Biochemist: Which surface of the target, a bacterial HTH IS408-type domain-containing protein, does this antibody Fv cover?

The target is: MATKRIAMRQLREILRLRLHAKLSMRQIKDSLRLSLGAIQKAVSKAEELDLHWDTIEQLDNTQLAAKIYPQADSVKSSTKVLPDWVEVYQELQI

The starting Fv is: VH: EVQLVESGGGLVQPGGSLRLSCAASGFTISDYYIHWVRQAPGKGLEWVARIYPKSGSTRYADSVKGRFTISADTSKNTAYLQMNSLRAEDTAVYYCSRTLSERVSVLAVWGQGTLVTVSS VL: DIQMTQSPSSLSASVGDRVTITCRASQDILNLLAWYQQKPGKAPKLLIYSADKLQSGVPSRFSGSRSGTDFTLTISSLQPEDFATYYCQQYFSVPRTFGQGTKVEIK

Predicted complex (target, then binder):
Amino acid sequence: MATKRIAMRQLREILRLRLHAKLSMRQIKDSLRLSLGAIQKAVSKAEELDLHWDTIEQLDNTQLAAKIYPQADSVKSSTKVLPDWVEVYQELQI
Amino acid sequence: EVQLVESGGGLVQPGGSLRLSCAASGFTISDYYIHWVRQAPGKGLEWVARIYPKSGSTRYADSVKGRFTISADTSKNTAYLQMNSLRAEDTAVYYCSRTLSERVSVLAVWGQGTLVTVSS
Amino acid sequence: DIQMTQSPSSLSASVGDRVTITCRASQDILNLLAWYQQKPGKAPKLLIYSADKLQSGVPSRFSGSRSGTDFTLTISSLQPEDFATYYCQQYFSVPRTFGQGTKVEIK
């Protein structure tokens, strides 16, 4: 549970550093100690979707995750130990 | 002073091709999203395409996909719209536009427009 | 695609009148809505962005507001130079889409 919250915070922080603070990919890598591949994947997806900072700052984590990583439709779960962010974290491979 | 100037409009026959230019001054185009928006005579505004020159990322309206190509030459601080297989419904004034800032994506800076007429 | 439905398509008003133009988005666009003014033969001019933020150099008689997916442009006291066509535009997602326009005529 805490790991998935951290992963979504990392995703948002990647996008904040790139799109708001205007850091280079290398500066973000050095700051967050993440792989360059994970950073590039997140940034490239945001660009594909035209997700600018003025959009991202208005989205909550659920909305942001849904935009960047569209979920496979599954409506079978009636109780969840973790929110859908578990799948987003697994796909990022952070 | 921040400015965009379109050029390259004119009369062309259906099926023809035309390349529009959007020359920027007062800012570096690689730092912003550059858009094309068109307006048919007496009609409303229609978004056409955009590029982020820093990454080369592009998006197109469905009405122009496969026929139009947006590009940028950062060394000339200029964006382009290559229009192929032109149709009568492509007749419009074509505007290029820039976002307000690197973070605020509303279109704030507009050129004067260039007229494209597609007619037999 | 997100449809922007603008109303009215035209209106006539006198100098000094309060004018209201509305725009409805077919889905949630947050506050990522712009208002443009366009005069004949000219490029669009940005008036309002982020639904309610006034662009630099735009007179304070212009204002914008949001209620859910309904957006409003208000001109508090219409001036002769406000004769123009007004467009809303969503910039939440691609393709960016415009309302069909509202022509404002001065009586």

Structural biologist: A largely helical, acidic stretch from E47 to L59, flanked by H20, K22 and K67. Antibody residues carry HC or LC for heavy or light chain, target residues have no prefix, and numbering is sequential along each chain. All structures and binding outcomes here are computed, not measured.

Biochemist: What happens with HC R59H, HC R103K and LC F92E?

Structural biologist: Predicted affinity falls. HC H59 hydrogen-bonds to the backbone of E47 instead of E48, while HC K103 preserves the arginine's contacts with H20 and D54. LC E92 trades aromatic packing on T55 and K67 for a salt bridge to K67, which may not repay the lost packing.

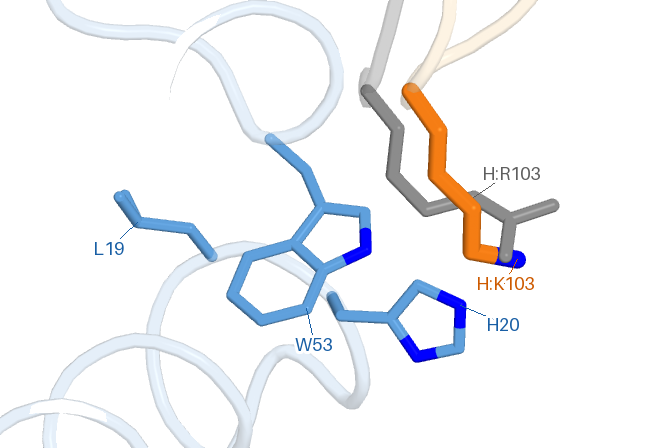
HC R103K beside L19, H20 and W53, with the old side chain gray, the new one orange and target residues blue. These views use one predicted model apiece and draw its polar contacts as dashes; the description keeps to bonds found in a majority of the models.

Biochemist: And HC R50Y with LC L32A and LC S93W?

Structural biologist: That ranks far worse, with no reliable binding pose. In CDR-H2, HC R50 pairs with D50 and hydrogen-bonds to the E47 backbone, while LC L32 rests against D54 and T55. Losing the charge or the packing could be responsible, as could added bulk near K67.

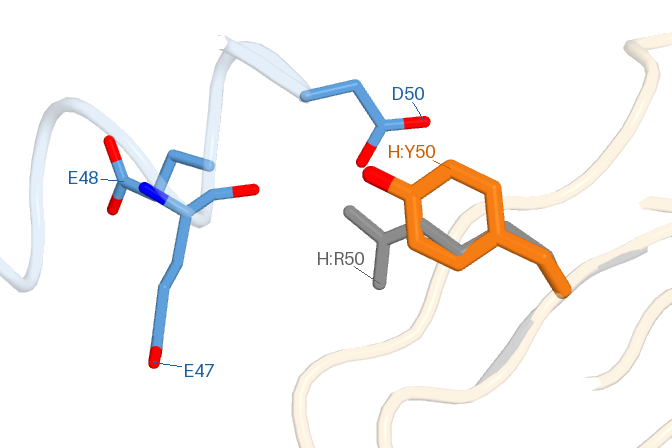
HC R50Y overlaid on the parent's pose, near E47, E48 and D50.

Biochemist: What about HC R50I, HC S55T and LC Y91R?

Structural biologist: They are predicted to be strongly deleterious, and the Fv cannot be placed with confidence. Isoleucine cannot form a salt bridge with D50. However, the substitutions also alter HC S55, which hydrogen-bonds to E47, and LC Y91 beside D54, so the cause is unresolved.

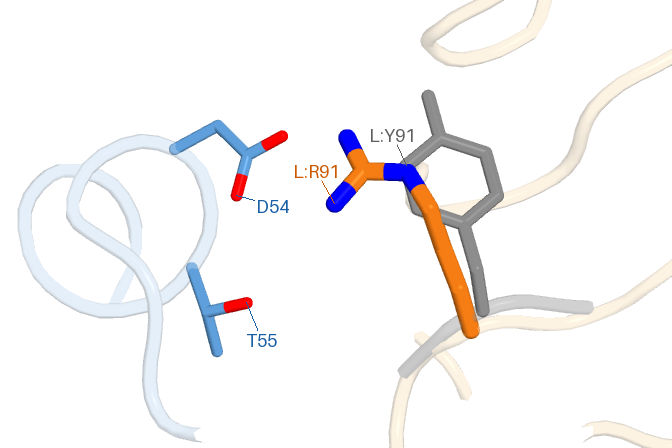
LC Y91R overlaid on the parent's pose, near D54 and T55.

Biochemist: How do HC S55Y, LC Y91W and LC F92G fare?

Structural biologist: Far below the parent in predicted affinity, without a dependable pose. Glycine removes the CDR-L3 ring that lies against T55 and K67, and tyrosine may be too large to reproduce the serine's bond to E47.

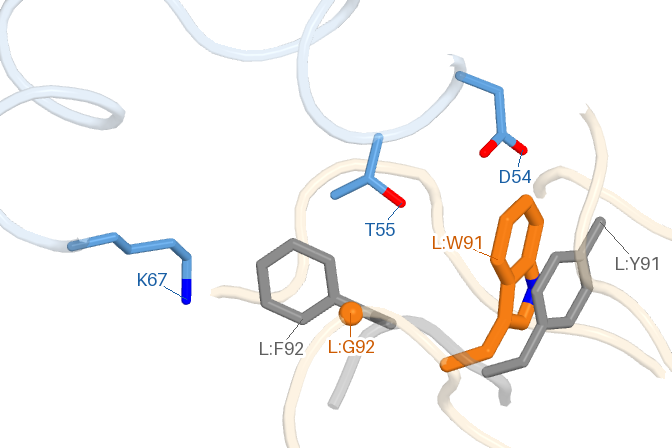
LC F92G and LC Y91W with D54, T55 and K67.

Biochemist: What comes of HC K54Y, HC V104I and LC L30P?

Structural biologist: Predicted affinity rises, and this mutant becomes the parent. HC Y54 hydrogen-bonds to R18, where lysine had no stable contact; removing a positive charge near that arginine may help. HC I104, like valine, only grazes D54. In CDR-L1, proline keeps the packing on Q58 but gives up L59, which LC F92 picks up, and LC N31 loses its backbone bond to Q58. No substitution can take sole credit.

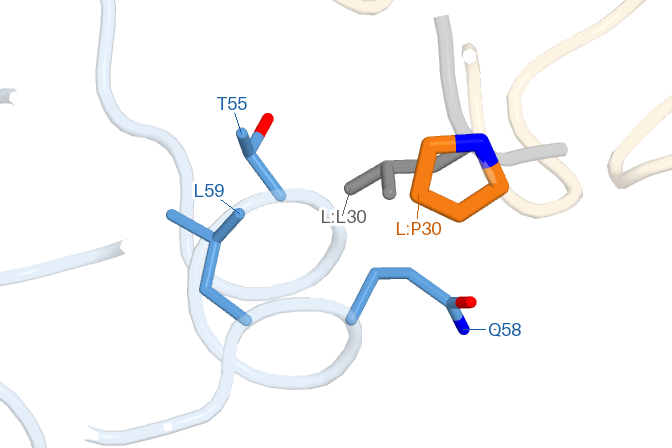
LC L30P with T55, Q58 and L59.

Biochemist: From there, what do HC E102D, HC R103S and LC P30L do?

Structural biologist: The mutant ranks far worse, and its pose is uncertain. In the parent's CDR-H3, HC E102 forms a salt bridge with K22, and HC R103 lies against H20 and K22. Shortening both plausibly loosens that patch; the leucine merely restores a starting residue.

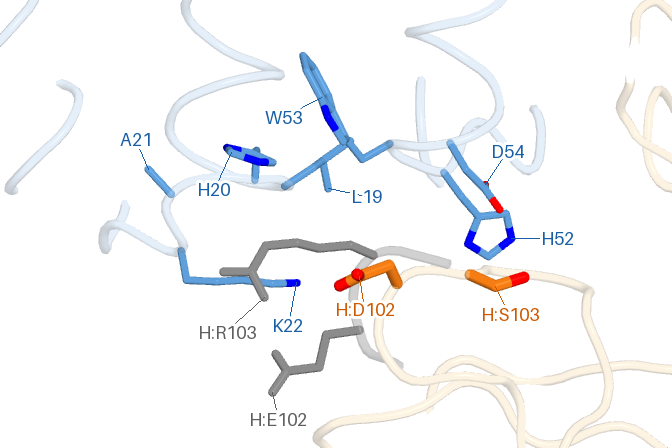
HC R103S and HC E102D overlaid on the parent's pose, near H20, K22 and D54.

Biochemist: And HC S57T, HC I104T and LC P30Y?

Structural biologist: They underperform in silico. Both threonines remain marginal to the interface, while LC Y30 keeps the Q58 packing and adds a hydrogen bond to Q63. The contacts do not explain the decline.

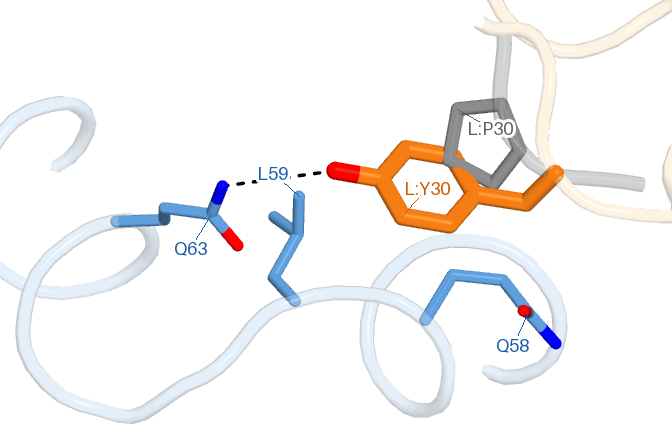
LC P30Y with Q58, L59 and Q63.

Biochemist: What about LC F92L and LC V94I, both in CDR-L3?

Structural biologist: The pair is predicted to be beneficial and is carried forward into the parent. LC L92 retains L59 but lets go of T55 and K67, and LC I94 sits against D50 as valine did. Elsewhere, LC D28 gains a hydrogen bond to Q63, and LC S50 and the LC N31 backbone gain bonds to Q58. The reshaped loop may let the light chain settle more closely.

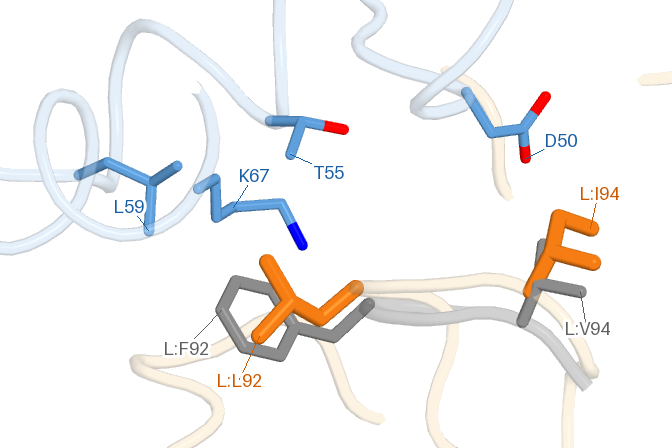
LC F92L and LC V94I with D50, T55, L59 and K67.

Biochemist: How does the mutant with HC R50G, HC Y52Q and HC S105N compare?

Structural biologist: It scores far below the parent and yields no trustworthy pose. Glycine deletes the side chain that engages E47 and D50. HC S105 nestles against H52 and bonds to D54 through both backbone and hydroxyl, an arrangement asparagine may not fit.

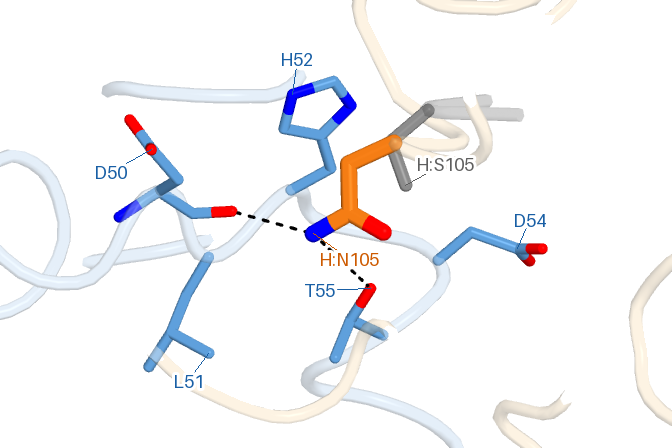
HC S105N with D50, H52, D54 and T55.

Biochemist: And HC S57T with LC R96Y?

Structural biologist: Predicted affinity falls sharply. In this parent, LC R96 makes a second salt bridge to D50, whereas tyrosine only brushes H52. The bonds from HC S55 to E47 and LC S50 to Q58 also disappear. Since HC S57 is peripheral, the lost charge is the likelier cause.

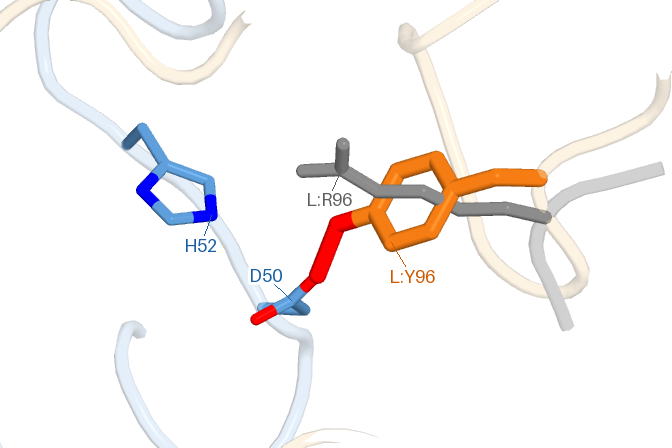
LC R96Y with D50 and H52.

Biochemist: What is the effect of HC S105T, LC N31D and LC L92I?

Structural biologist: They rank far worse, leaving no convincing pose, although each looks conservative. Branching near the backbone could crowd the serine's site at H52 and D54, or disturb the leucine's fit on L59. Aspartate also brings negative charge toward an already acidic surface.

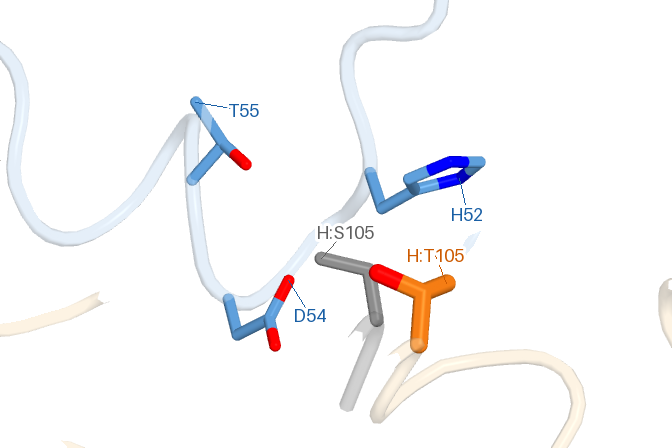
HC S105T with H52, D54 and T55.

Biochemist: How about HC R103V, HC I104A and LC R96Y?

Structural biologist: This mutant underperforms badly in silico, and its placement is too uncertain to read contacts from. Tyrosine again removes a positive partner for D50, while the smaller CDR-H3 residues may compound that around H20 and K22.

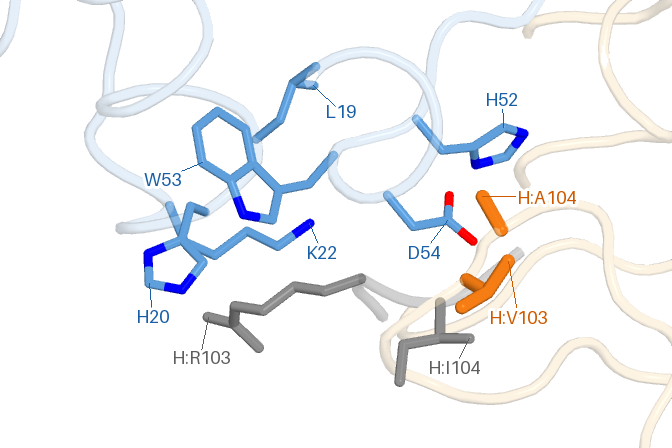
HC R103V and HC I104A overlaid on the parent's pose, near H20, K22 and D54.

Biochemist: What do HC I104H, LC N31S and LC I94Y give?

Structural biologist: A large fall in predicted affinity. HC H104 stays marginal, and LC S31 keeps the backbone bond to Q58. LC Y94 still touches D50 and adds a hydrogen bond to H52, but HC R50 and HC S55 lose their bonds to E47, as LC S50 does to Q58. The larger ring may displace its neighbours.

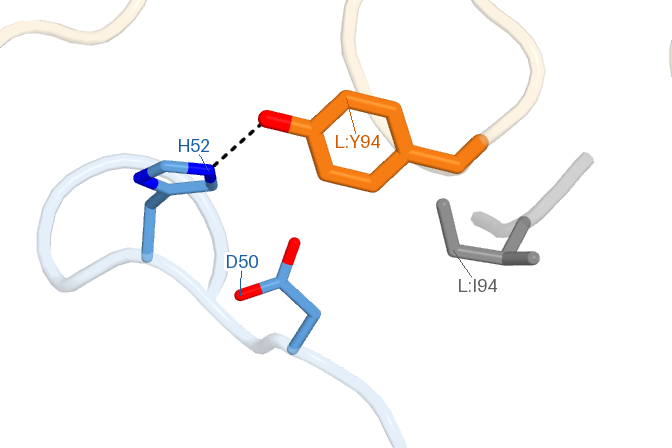
LC I94Y with D50 and H52.

Biochemist: And HC R103Y with LC I94W?

Structural biologist: That pair scores far below the parent. HC Y103 keeps the arginine's contacts and adds W53, LC W94 gains hydrogen bonds to D50, and HC R59 pairs with D50 too. Yet both bonds to E47 vanish again, along with HC E102 packing on K22. Aromatic bulk at LC 94 may buy local contacts at the expense of CDR-H2.

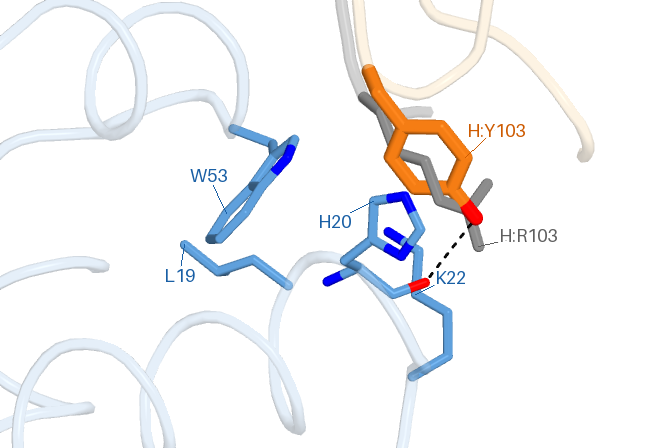
HC R103Y with L19, H20, K22 and W53.

Biochemist: What happens with HC S105I and LC L32A?

Structural biologist: They are predicted to be strongly deleterious. Isoleucine still meets H52 but loses both of the serine's bonds to D54, and alanine scarcely reaches the surface that leucine covered at D54, T55 and Q58. The Fv shifts, rearranging its contacts at E47 and E48. Both substitutions weaken the modelled hold on D54, suggesting it is an anchor.

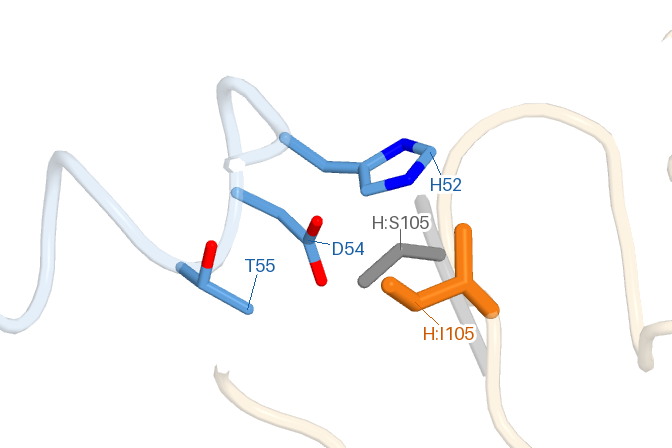
HC S105I with H52, D54 and T55.

Biochemist: How do LC P30L and LC N31A fare in CDR-L1?

Structural biologist: They rank worse. Leucine regains L59, and alanine preserves the bond to Q58, which uses the backbone. Farther away, HC R50 loses E47 and CDR-H3 loses packing on K22, although other CDR-H2 residues gain bonds to both. The local contacts offer no clear explanation.

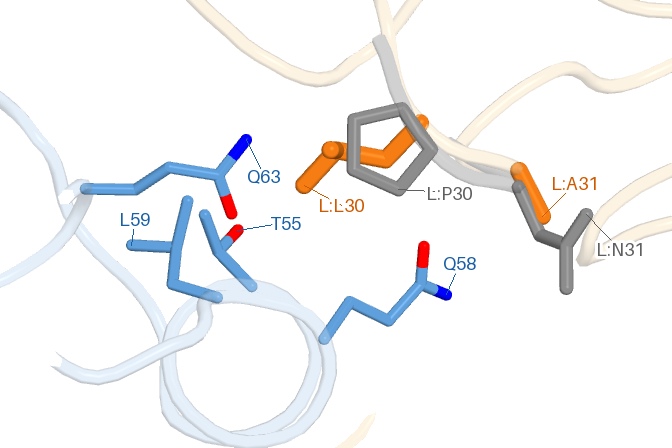
LC P30L and LC N31A with T55, Q58, L59 and Q63.

Biochemist: What about HC Y33W, LC D28E and LC R96S?

Structural biologist: Predicted affinity falls. In CDR-H1, tryptophan keeps H52 and extends to E47. But LC E28 loses the hydrogen bond to Q63 and LC S96 loses the D50 salt bridge, which probably outweighs the extra packing.

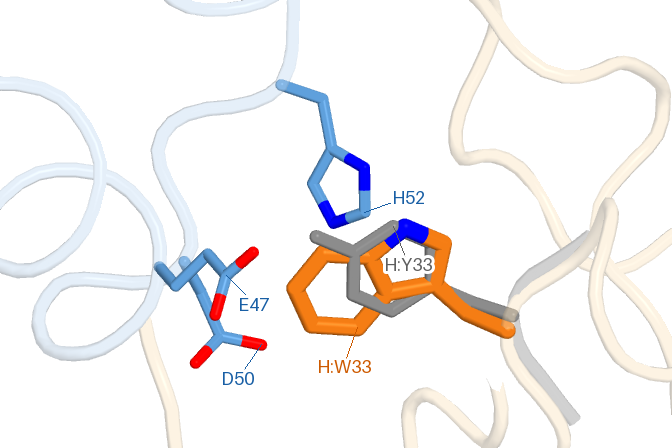
HC Y33W with E47, D50 and H52.

Biochemist: And HC Y54D, HC R59I and HC R103P?

Structural biologist: Together they are predicted to be neutral, so the parent stays. HC Y54 only skims R18 in this parent, leaving little to lose. HC I59 swaps a bond to the E48 backbone for packing on D50. HC P103 exchanges H20 and K22 for W53 but keeps the backbone bond to D54, suggesting the arginine side chain is replaceable. New light-chain contacts with K67 may also compensate.

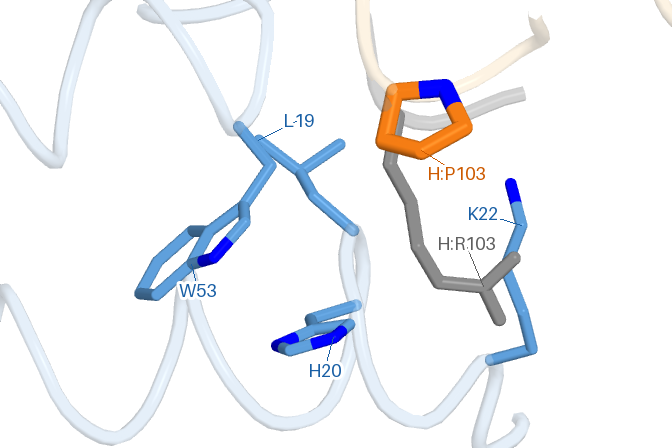
HC R103P with L19, H20, K22 and W53.

Biochemist: Which design ranks best overall?

Structural biologist: The one carrying HC K54Y, HC V104I, LC L30P, LC F92L and LC V94I. It scores far above the start, with moderate confidence in its predicted interface.

Its sequence is: VH: EVQLVESGGGLVQPGGSLRLSCAASGFTISDYYIHWVRQAPGKGLEWVARIYPYSGSTRYADSVKGRFTISADTSKNTAYLQMNSLRAEDTAVYYCSRTLSERISVLAVWGQGTLVTVSS VL: DIQMTQSPSSLSASVGDRVTITCRASQDIPNLLAWYQQKPGKAPKLLIYSADKLQSGVPSRFSGSRSGTDFTLTISSLQPEDFATYYCQQYLSIPRTFGQGTKVEIK

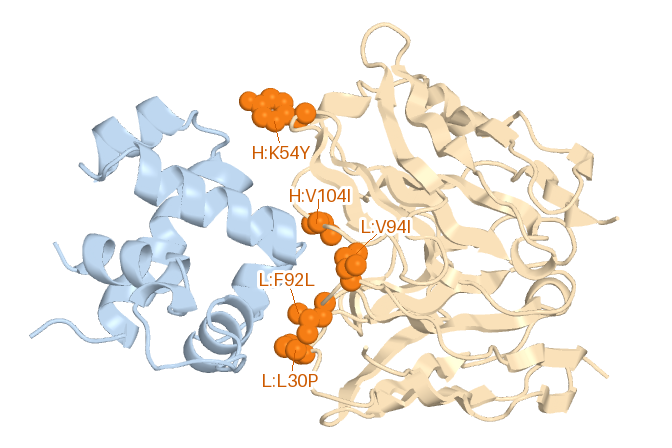
The final complex, with the target pale blue, the binder pale orange and side chains that differ from the start as orange spheres.

Biochemist: So what does this target want from a binder?

Structural biologist: The predictions favor arginines at HC 50 and LC 96 to pair with D50, a small serine at HC 105 to bond with D54, and leucine at LC 32 to cover D54, T55 and Q58. Around that core, the best design keeps HC Y33 against H52, HC S55 bonded to E47, HC E102 paired with K22, and the HC 103 backbone bonded to D54. On the light chain, the predictions prefer proline at LC 30, hydrogen bonds to Q58 and Q63, and medium aliphatic side chains, namely LC L92 and LC I94.

Because the substitutions come in groups, each preference is an inference. With that caveat, avoid removing the charges facing D50, enlarging HC S105, trimming LC L32 or placing aromatics at LC 94, where new local contacts coincide with lost bonds to E47.